A nanobody against the preprotein translocase subunit SecB

The surface that this nanobody covered on SecB, a protein export chaperone from Microbacterium, consisted of an exposed strand and the loops beside it. It offered backbone groups for hydrogen bonding, hydrophobic side chains and several acidic residues. All structures and binding effects described here were computed rather than measured, and they may be mistaken.

Target sequence: MSEIRTIPTDDEIAAIHNLIKRSALAAVEFHEVSATRLDENRQREENEDAVDVSLTAEHFIGDGRFGIRLVVKLYPYMGEIGVTVAGEYEVSDAEPIDDTAVRAFGNEVGVMTLVPYLREAVSSLSTRVFGKPLLMPTFERGAVGFDLGAVEK

Starting nanobody: QVQLVESGGGSVQAGGSLRLSCAASGNTKSIAVMGWFRQAPGKEREGVAALRKRGGTTYYADSVKGRFTVSLDNAKNTVYLQMNSLKPEDTALYYCAAANFFIENGPLLPGNYKYWGQGTQVTVSA

Backbone model:
Amino acid sequence: MSEIRTIPTDDEIAAIHNLIKRSALAAVEFHEVSATRLDENRQREENEDAVDVSLTAEHFIGDGRFGIRLVVKLYPYMGEIGVTVAGEYEVSDAEPIDDTAVRAFGNEVGVMTLVPYLREAVSSLSTRVFGKPLLMPTFERGAVGFDLGAVEK
Amino acid sequence: QVQLVESGGGSVQAGGSLRLSCAASGNTKSIAVMGWFRQAPGKEREGVAALRKRGGTTYYADSVKGRFTVSLDNAKNTVYLQMNSLKPEDTALYYCAAANFFIENGPLLPGNYKYWGQGTQVTVSA
Repeated sequence: MSEIRTIPTDDEIAAIHNLIKRSALAAVEFHEVSATRLDENRQREENEDAVDVSLTAEHFIGDGRFGIRLVVKLYPYMGEIGVTVAGEYEVSDAEPIDDTAVRAFGNEVGVMTLVPYLREAVSSLSTRVFGKPLLMPTFERGAVGFDLGAVEK
Repeated sequence: QVQLVESGGGSVQAGGSLRLSCAASGNTKSIAVMGWFRQAPGKEREGVAALRKRGGTTYYADSVKGRFTVSLDNAKNTVYLQMNSLKPEDTALYYCAAANFFIENGPLLPGNYKYWGQGTQVTVSA
């Protein structure tokens, strides 16, 4: 697995600020909402208090807009939960949308904007399907991120 | 709630080997993943290797694949990093880390780890 750089350079910070000025969050949409309860015959295991999480950040660039999407899968002892949520941004001018700038924006702004939506969905789904809320872990900056690539000379 | 203590660091010539150990104590039942990170002077902390406790899946940085091996002794709650074919570029302060959530797409990202050891120095001479 390749090493990932998520801390922006000064130029990348300037690009993030530029994107913030040029764009507005236009939509937050759920693309997947699922929960499955596993059968009652499972025995408790040594690591049953631990939670496996598959968390993916994705980005998209289109004409005059870009998006950040989070895909989470949670594997608690009692079942599985899947949630996918996307934030779509409209850009106010005709200047090109830089791919690295969107990824850096995702690391600084886009991912954290979506986390509350994921936490609410996971709590709601687990309450309905497992009979009690599952609290998604606290995300800190850097917990999931886009690779910004090598620093060029 | 979880304490991590590293040991096994030291000085070695290029081509040599070292084995690092990290003993975990406290609420170890809640640990989903343990990992090794390193930080050289003037550089950012980077992921080296990680081990998912459920299933035992391992993850490695490209720079260490084939040379380093992470393993776990469940009875002792101790994770090891076997470092072979060491290079001067491997010189760094090595940290053990753990988390109660295993994040599949970022097993080597420092921000996914909650508990950290104090670090053990590895120095590789040319």

Numbering runs sequentially along each chain and follows no antibody scheme. In the starting design, N100, F102 and E104 of the binder's CDR3 loop paired backbone to backbone with the target strand at V51 and V53. From CDR2, R52 and R54 each formed a salt bridge with target D52. Every trial altered the incumbent, the best design up to that point, and was compared with it.

The first trial made the change L109F in CDR3, where the leucine lay against target V144. What L109F did to predicted binding was leave it about as it was, and the starting design remained the incumbent. The ring rested on target G142 and A143 instead, apparently an even exchange.

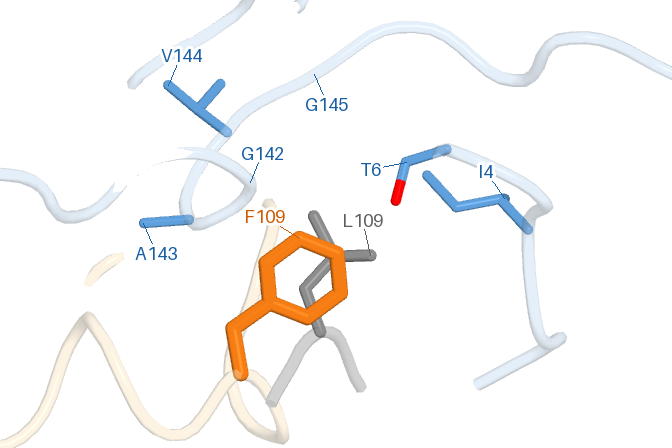
L109F near target G142, A143 and V144, with the old side chain in gray, the new one in orange and target residues in blue. Only one of the repeated predictions is pictured each time, with dashes for its possible hydrogen bonds; the text follows the consensus of the predictions, so the two can differ.

The second trial was R52Q+N105A. The arginine had formed a salt bridge with target D52, and the asparagine a hydrogen bond to the backbone of target L55. When the pair was put into the binder, predicted affinity rose, and this design became the incumbent. Q52 hydrogen-bonded to target D52, while A105 only grazed L55. A neutral partner for the aspartate may have been easier to bury, but the trial could not divide the credit between the changes.

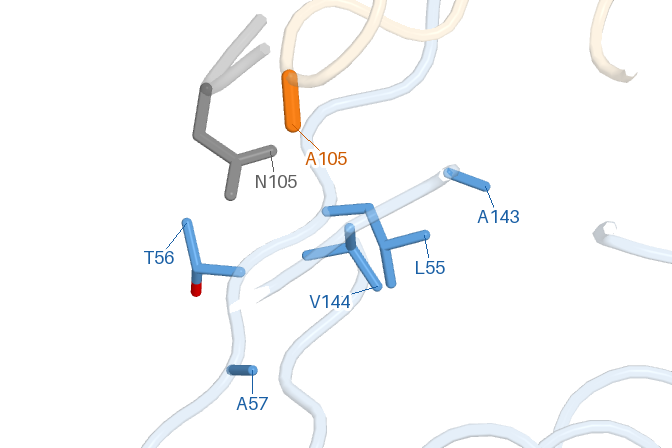
N105A near target L55, T56 and V144.

Q52K then replaced the glutamine that hydrogen-bonded to target D52. In the prediction it probably impaired binding, and it was dropped. The lysine made a salt bridge with D52, but the binder shifted and its F102 lost contact with that aspartate. The ion pair perhaps failed to repay the disturbed packing.

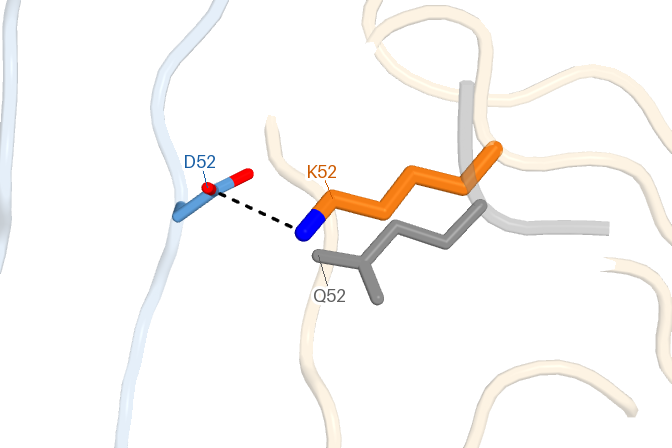
Q52K beside target D52.

F102I altered a CDR3 residue that paired with the backbone of target V51 and V53 and leaned on target D52. Per the model, it probably impaired recognition severely, so F102 stayed. No reliable binding arrangement emerged. Although isoleucine can make the same backbone bonds, the pairing may also have needed the support of the flat ring.

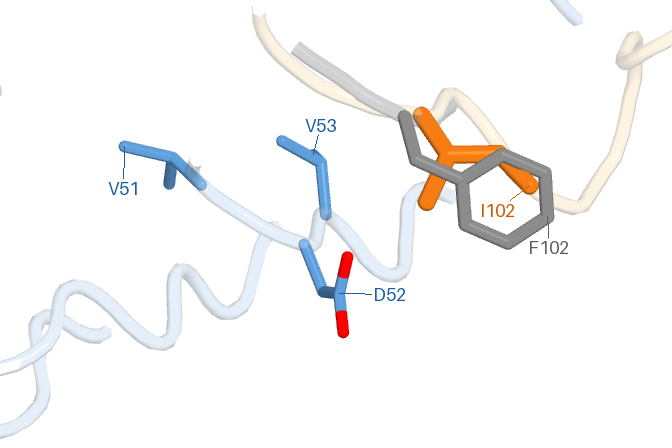
F102I laid onto the earlier design's pose, with target V51, D52 and V53.

E104W came further along the same stretch, where the glutamate shared a backbone hydrogen bond with target V53. Its predicted effect was to weaken binding greatly, and the incumbent stood. The variant could not be placed on the target with confidence. Tryptophan was plausibly too bulky for a site so close to the target strand.

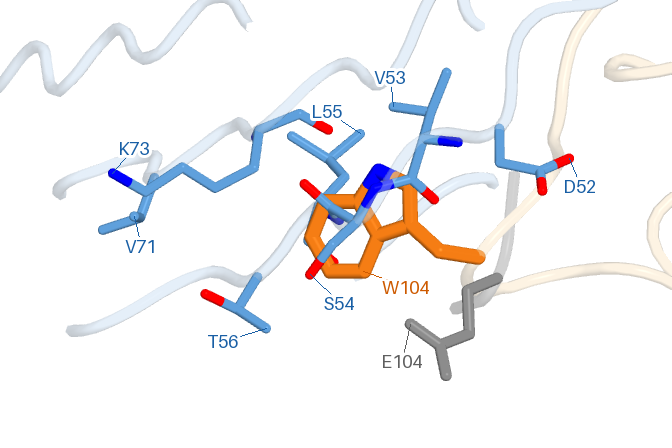
E104W laid onto the earlier design's pose, with target V53, S54, L55 and K73.

F101V+F102Y changed neighboring rings. Binder F101 had nestled among target V51, V53, L135, M136 and P137, while F102 lay along the target strand. With both changes in the binder, computed affinity fell sharply, and neither was kept. There was no trustworthy complex to inspect. Lost hydrophobic bulk at 101, the added hydroxyl at 102 or both could have been responsible.

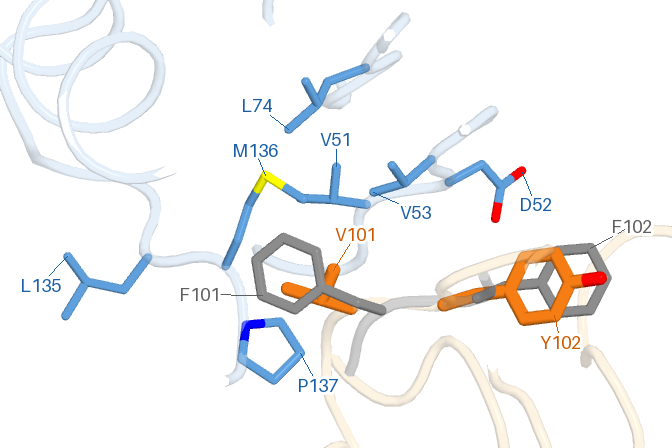
F101V+F102Y with target V51 to V53 and L135 to P137.

F101H changed only the ring in that hydrophobic patch. The calculation indicated that it probably impaired binding, and phenylalanine was retained. Histidine still met target V51 and P137 but lost V53, L135 and M136, suggesting that a smaller, more polar ring filled the patch poorly.

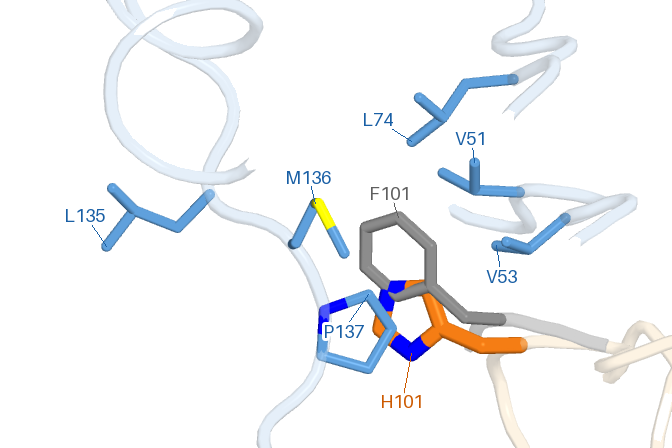
F101H among target V51, V53, L135, M136 and P137.

S30N+A105I changed two lightly engaged residues: S30 in CDR1 had brushed target D49 and A50, and A105 had grazed target L55. According to the model, the pair probably left recognition intact, and the incumbent kept its place. N30 lay against target N47, E48 and D49 and bonded to the backbone of the latter two. I105 packed against target L55, V144 and F146. The binder also shifted, and the added contacts did not explain the lack of a gain.

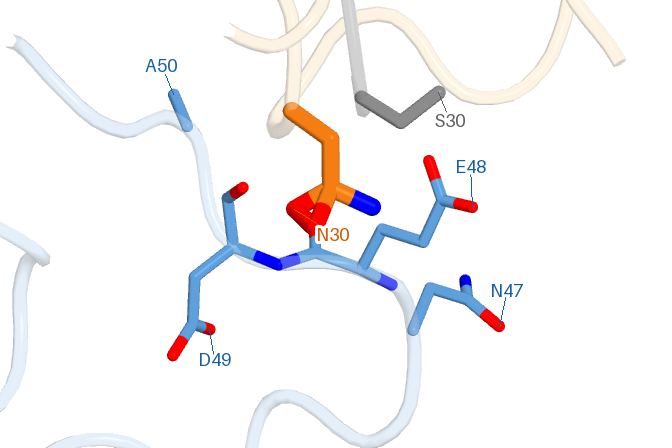
S30N near target N47, E48, D49 and A50.

G111R put a long, charged side chain on a CDR3 glycine that had scarcely reached target T138 and E140. What it did to modelled binding was weaken it, so glycine stayed. The arginine bonded to the backbone of target R141 and touched G142, while binder N112 gained contacts with target A143. These contacts did not account for the loss, though the loop may have needed glycine's backbone freedom.

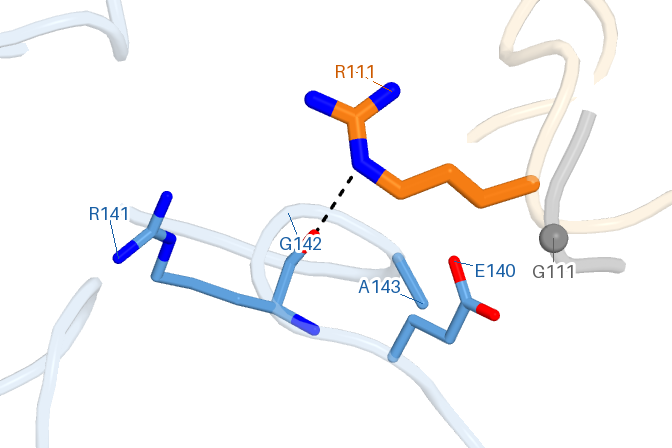
G111R near target E140, R141, G142 and A143.

A105Y returned to the alanine at the edge of target L55. When tyrosine was put there, predicted affinity fell, and the change was discarded. It reached target I4, G145 and F146 and hydrogen-bonded to the backbone of G145 and D147. Accommodating so large a ring may have cost more than these contacts returned.

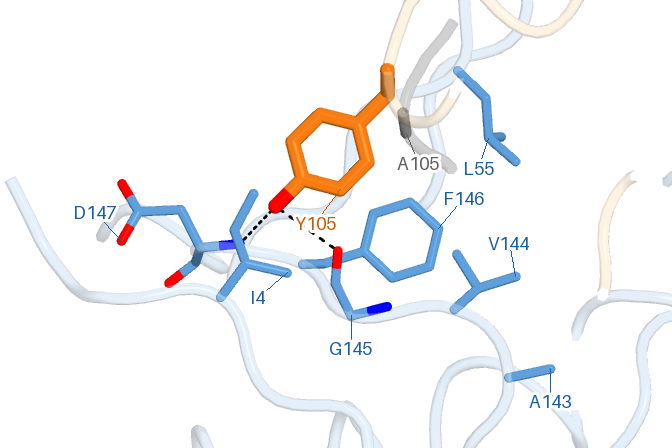
A105Y with target I4, L55, G145, F146 and D147.

L109F was tried again, now in a binder carrying R52Q+N105A, where the leucine rested on target A143. By the prediction it probably improved binding, and the variant became the incumbent. Phenylalanine touched the same residue, so the contacts gave no clear explanation. The contrast with the first trial suggested that the ring's value depended on the rest of the interface.

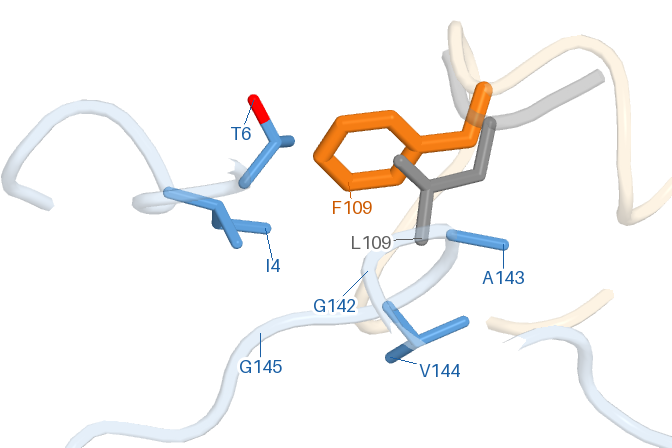
L109F near target G142, A143, V144 and G145.

E104D shortened the acidic residue whose backbone paired with target V53. Per the model, it probably enhanced recognition, and it was carried forward. The aspartate kept that pairing, packed against and hydrogen-bonded to target S54, and bonded to the backbone of target L55. Binder A105 also gained contact with target F146. The shorter side chain likely held its carboxylate at a better distance from the strand, consistent with the poor result for tryptophan.

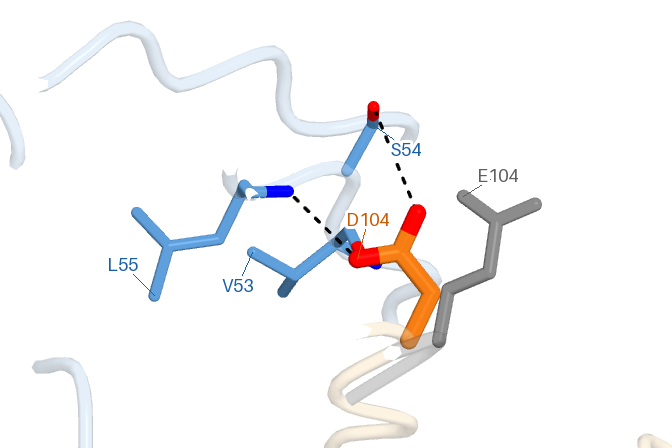
E104D beside target V53, S54 and L55.

F102K replaced the ring lying over target D52, on the residue paired with target V51 and V53. Its computed effect was to weaken binding greatly, and it was rejected. No dependable complex was found. As with isoleucine, loss of the ring seemed the likely cause, and a positive charge near the aspartate was apparently no substitute.

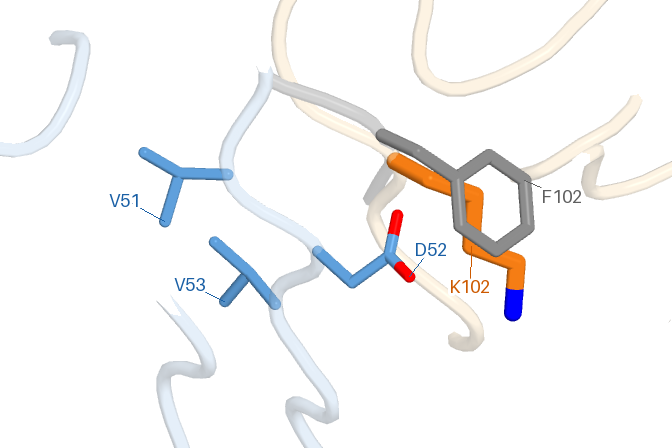
F102K with target V51, D52 and V53.

S30D+F101W changed the serine that brushed target D49 and A50, along with the ring seated between the target strand and L135 to P137. With the pair in the binder, predicted affinity roughly held, and the incumbent was unchanged. W101 kept the old contacts and added target L74 and L134. D30 touched target D49 and bonded to its backbone, but brought like charges together. The changes may have offset each other, or each may have mattered little.

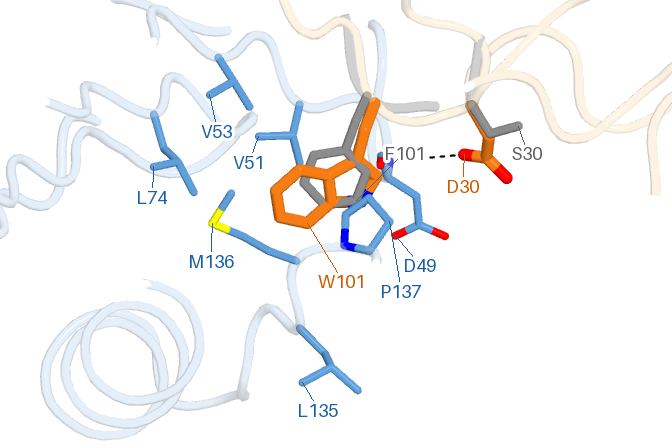
S30D+F101W with target D49, V51, V53, L74 and L135 to P137.

Q52K was repeated in the newer incumbent, whose glutamine both hydrogen-bonded to and packed against target D52. As modelled, it probably impaired binding, and glutamine remained. The salt bridge formed and some contacts appeared elsewhere, but binder F102 again lost its packing on target D52, and binder A105 lost contact with target V144 and its backbone bond to G145. The recurrence suggested that lysine interfered with the seating of CDR3.

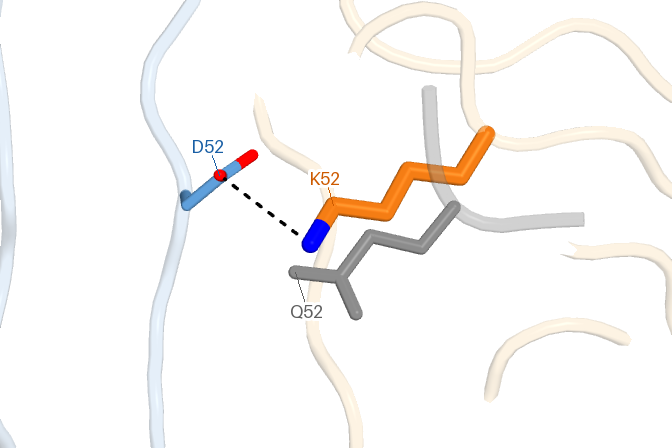
Q52K beside target D52.

R54F replaced the CDR2 arginine that formed a salt bridge with target D52 and bonded to the backbone of target Y75. Per the model, it probably impaired recognition, and it was not adopted. The ring lay against target E46 and N47 instead, presumably a poor exchange for charge pairing on so acidic a surface.

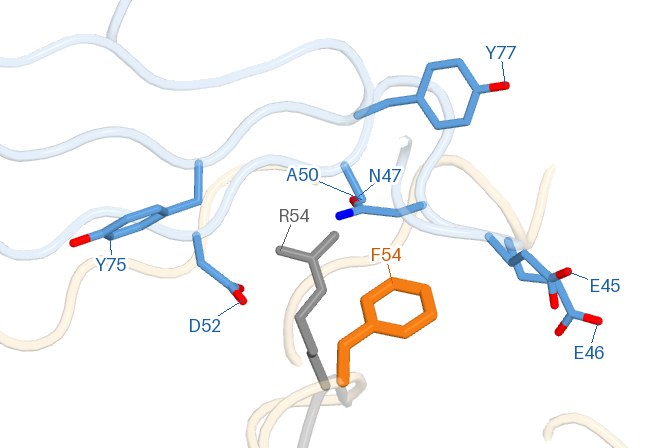
R54F near target E46, N47, D52 and Y75.

The best design overall carried R52Q+E104D+N105A+L109F. It was predicted to bind far better than the starting nanobody, and its interface was modelled with confidence.

Final sequence: QVQLVESGGGSVQAGGSLRLSCAASGNTKSIAVMGWFRQAPGKEREGVAALQKRGGTTYYADSVKGRFTVSLDNAKNTVYLQMNSLKPEDTALYYCAAANFFIDAGPLFPGNYKYWGQGTQVTVSA

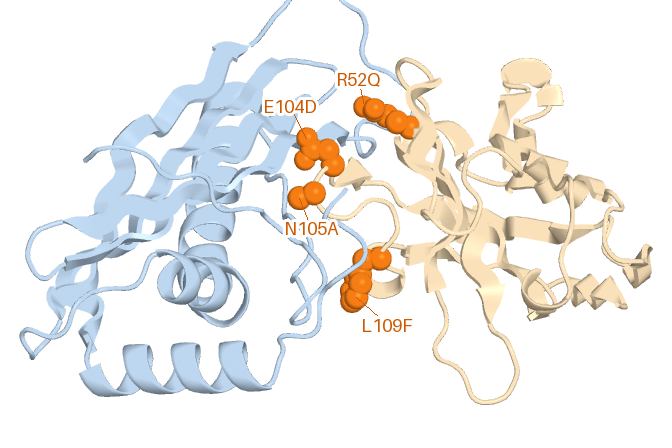
The whole final complex, with the target in pale blue, the binder in pale orange and side chains that differ from the start as orange spheres.

The predictions favored a binder whose CDR3 paired with target V51 to V53 through the backbone of positions 100, 102 and 104. Along that stretch they favored a large hydrophobic ring at 101, phenylalanine at 102 and a short aspartate at 104. Around target D52, the preferred binder residues were a neutral glutamine at 52 and an arginine at 54. Alanine sufficed at 105, and phenylalanine at 109 helped once R52Q+N105A was present.

The predictions disfavored histidine at binder position 101, loss of the ring at 102, large aromatics at 104 or 105, lysine at 52, phenylalanine at 54 and arginine at 111. An extra salt bridge or a wider spread of contacts did not by itself improve predicted binding, and close fit along the target strand appeared to matter most.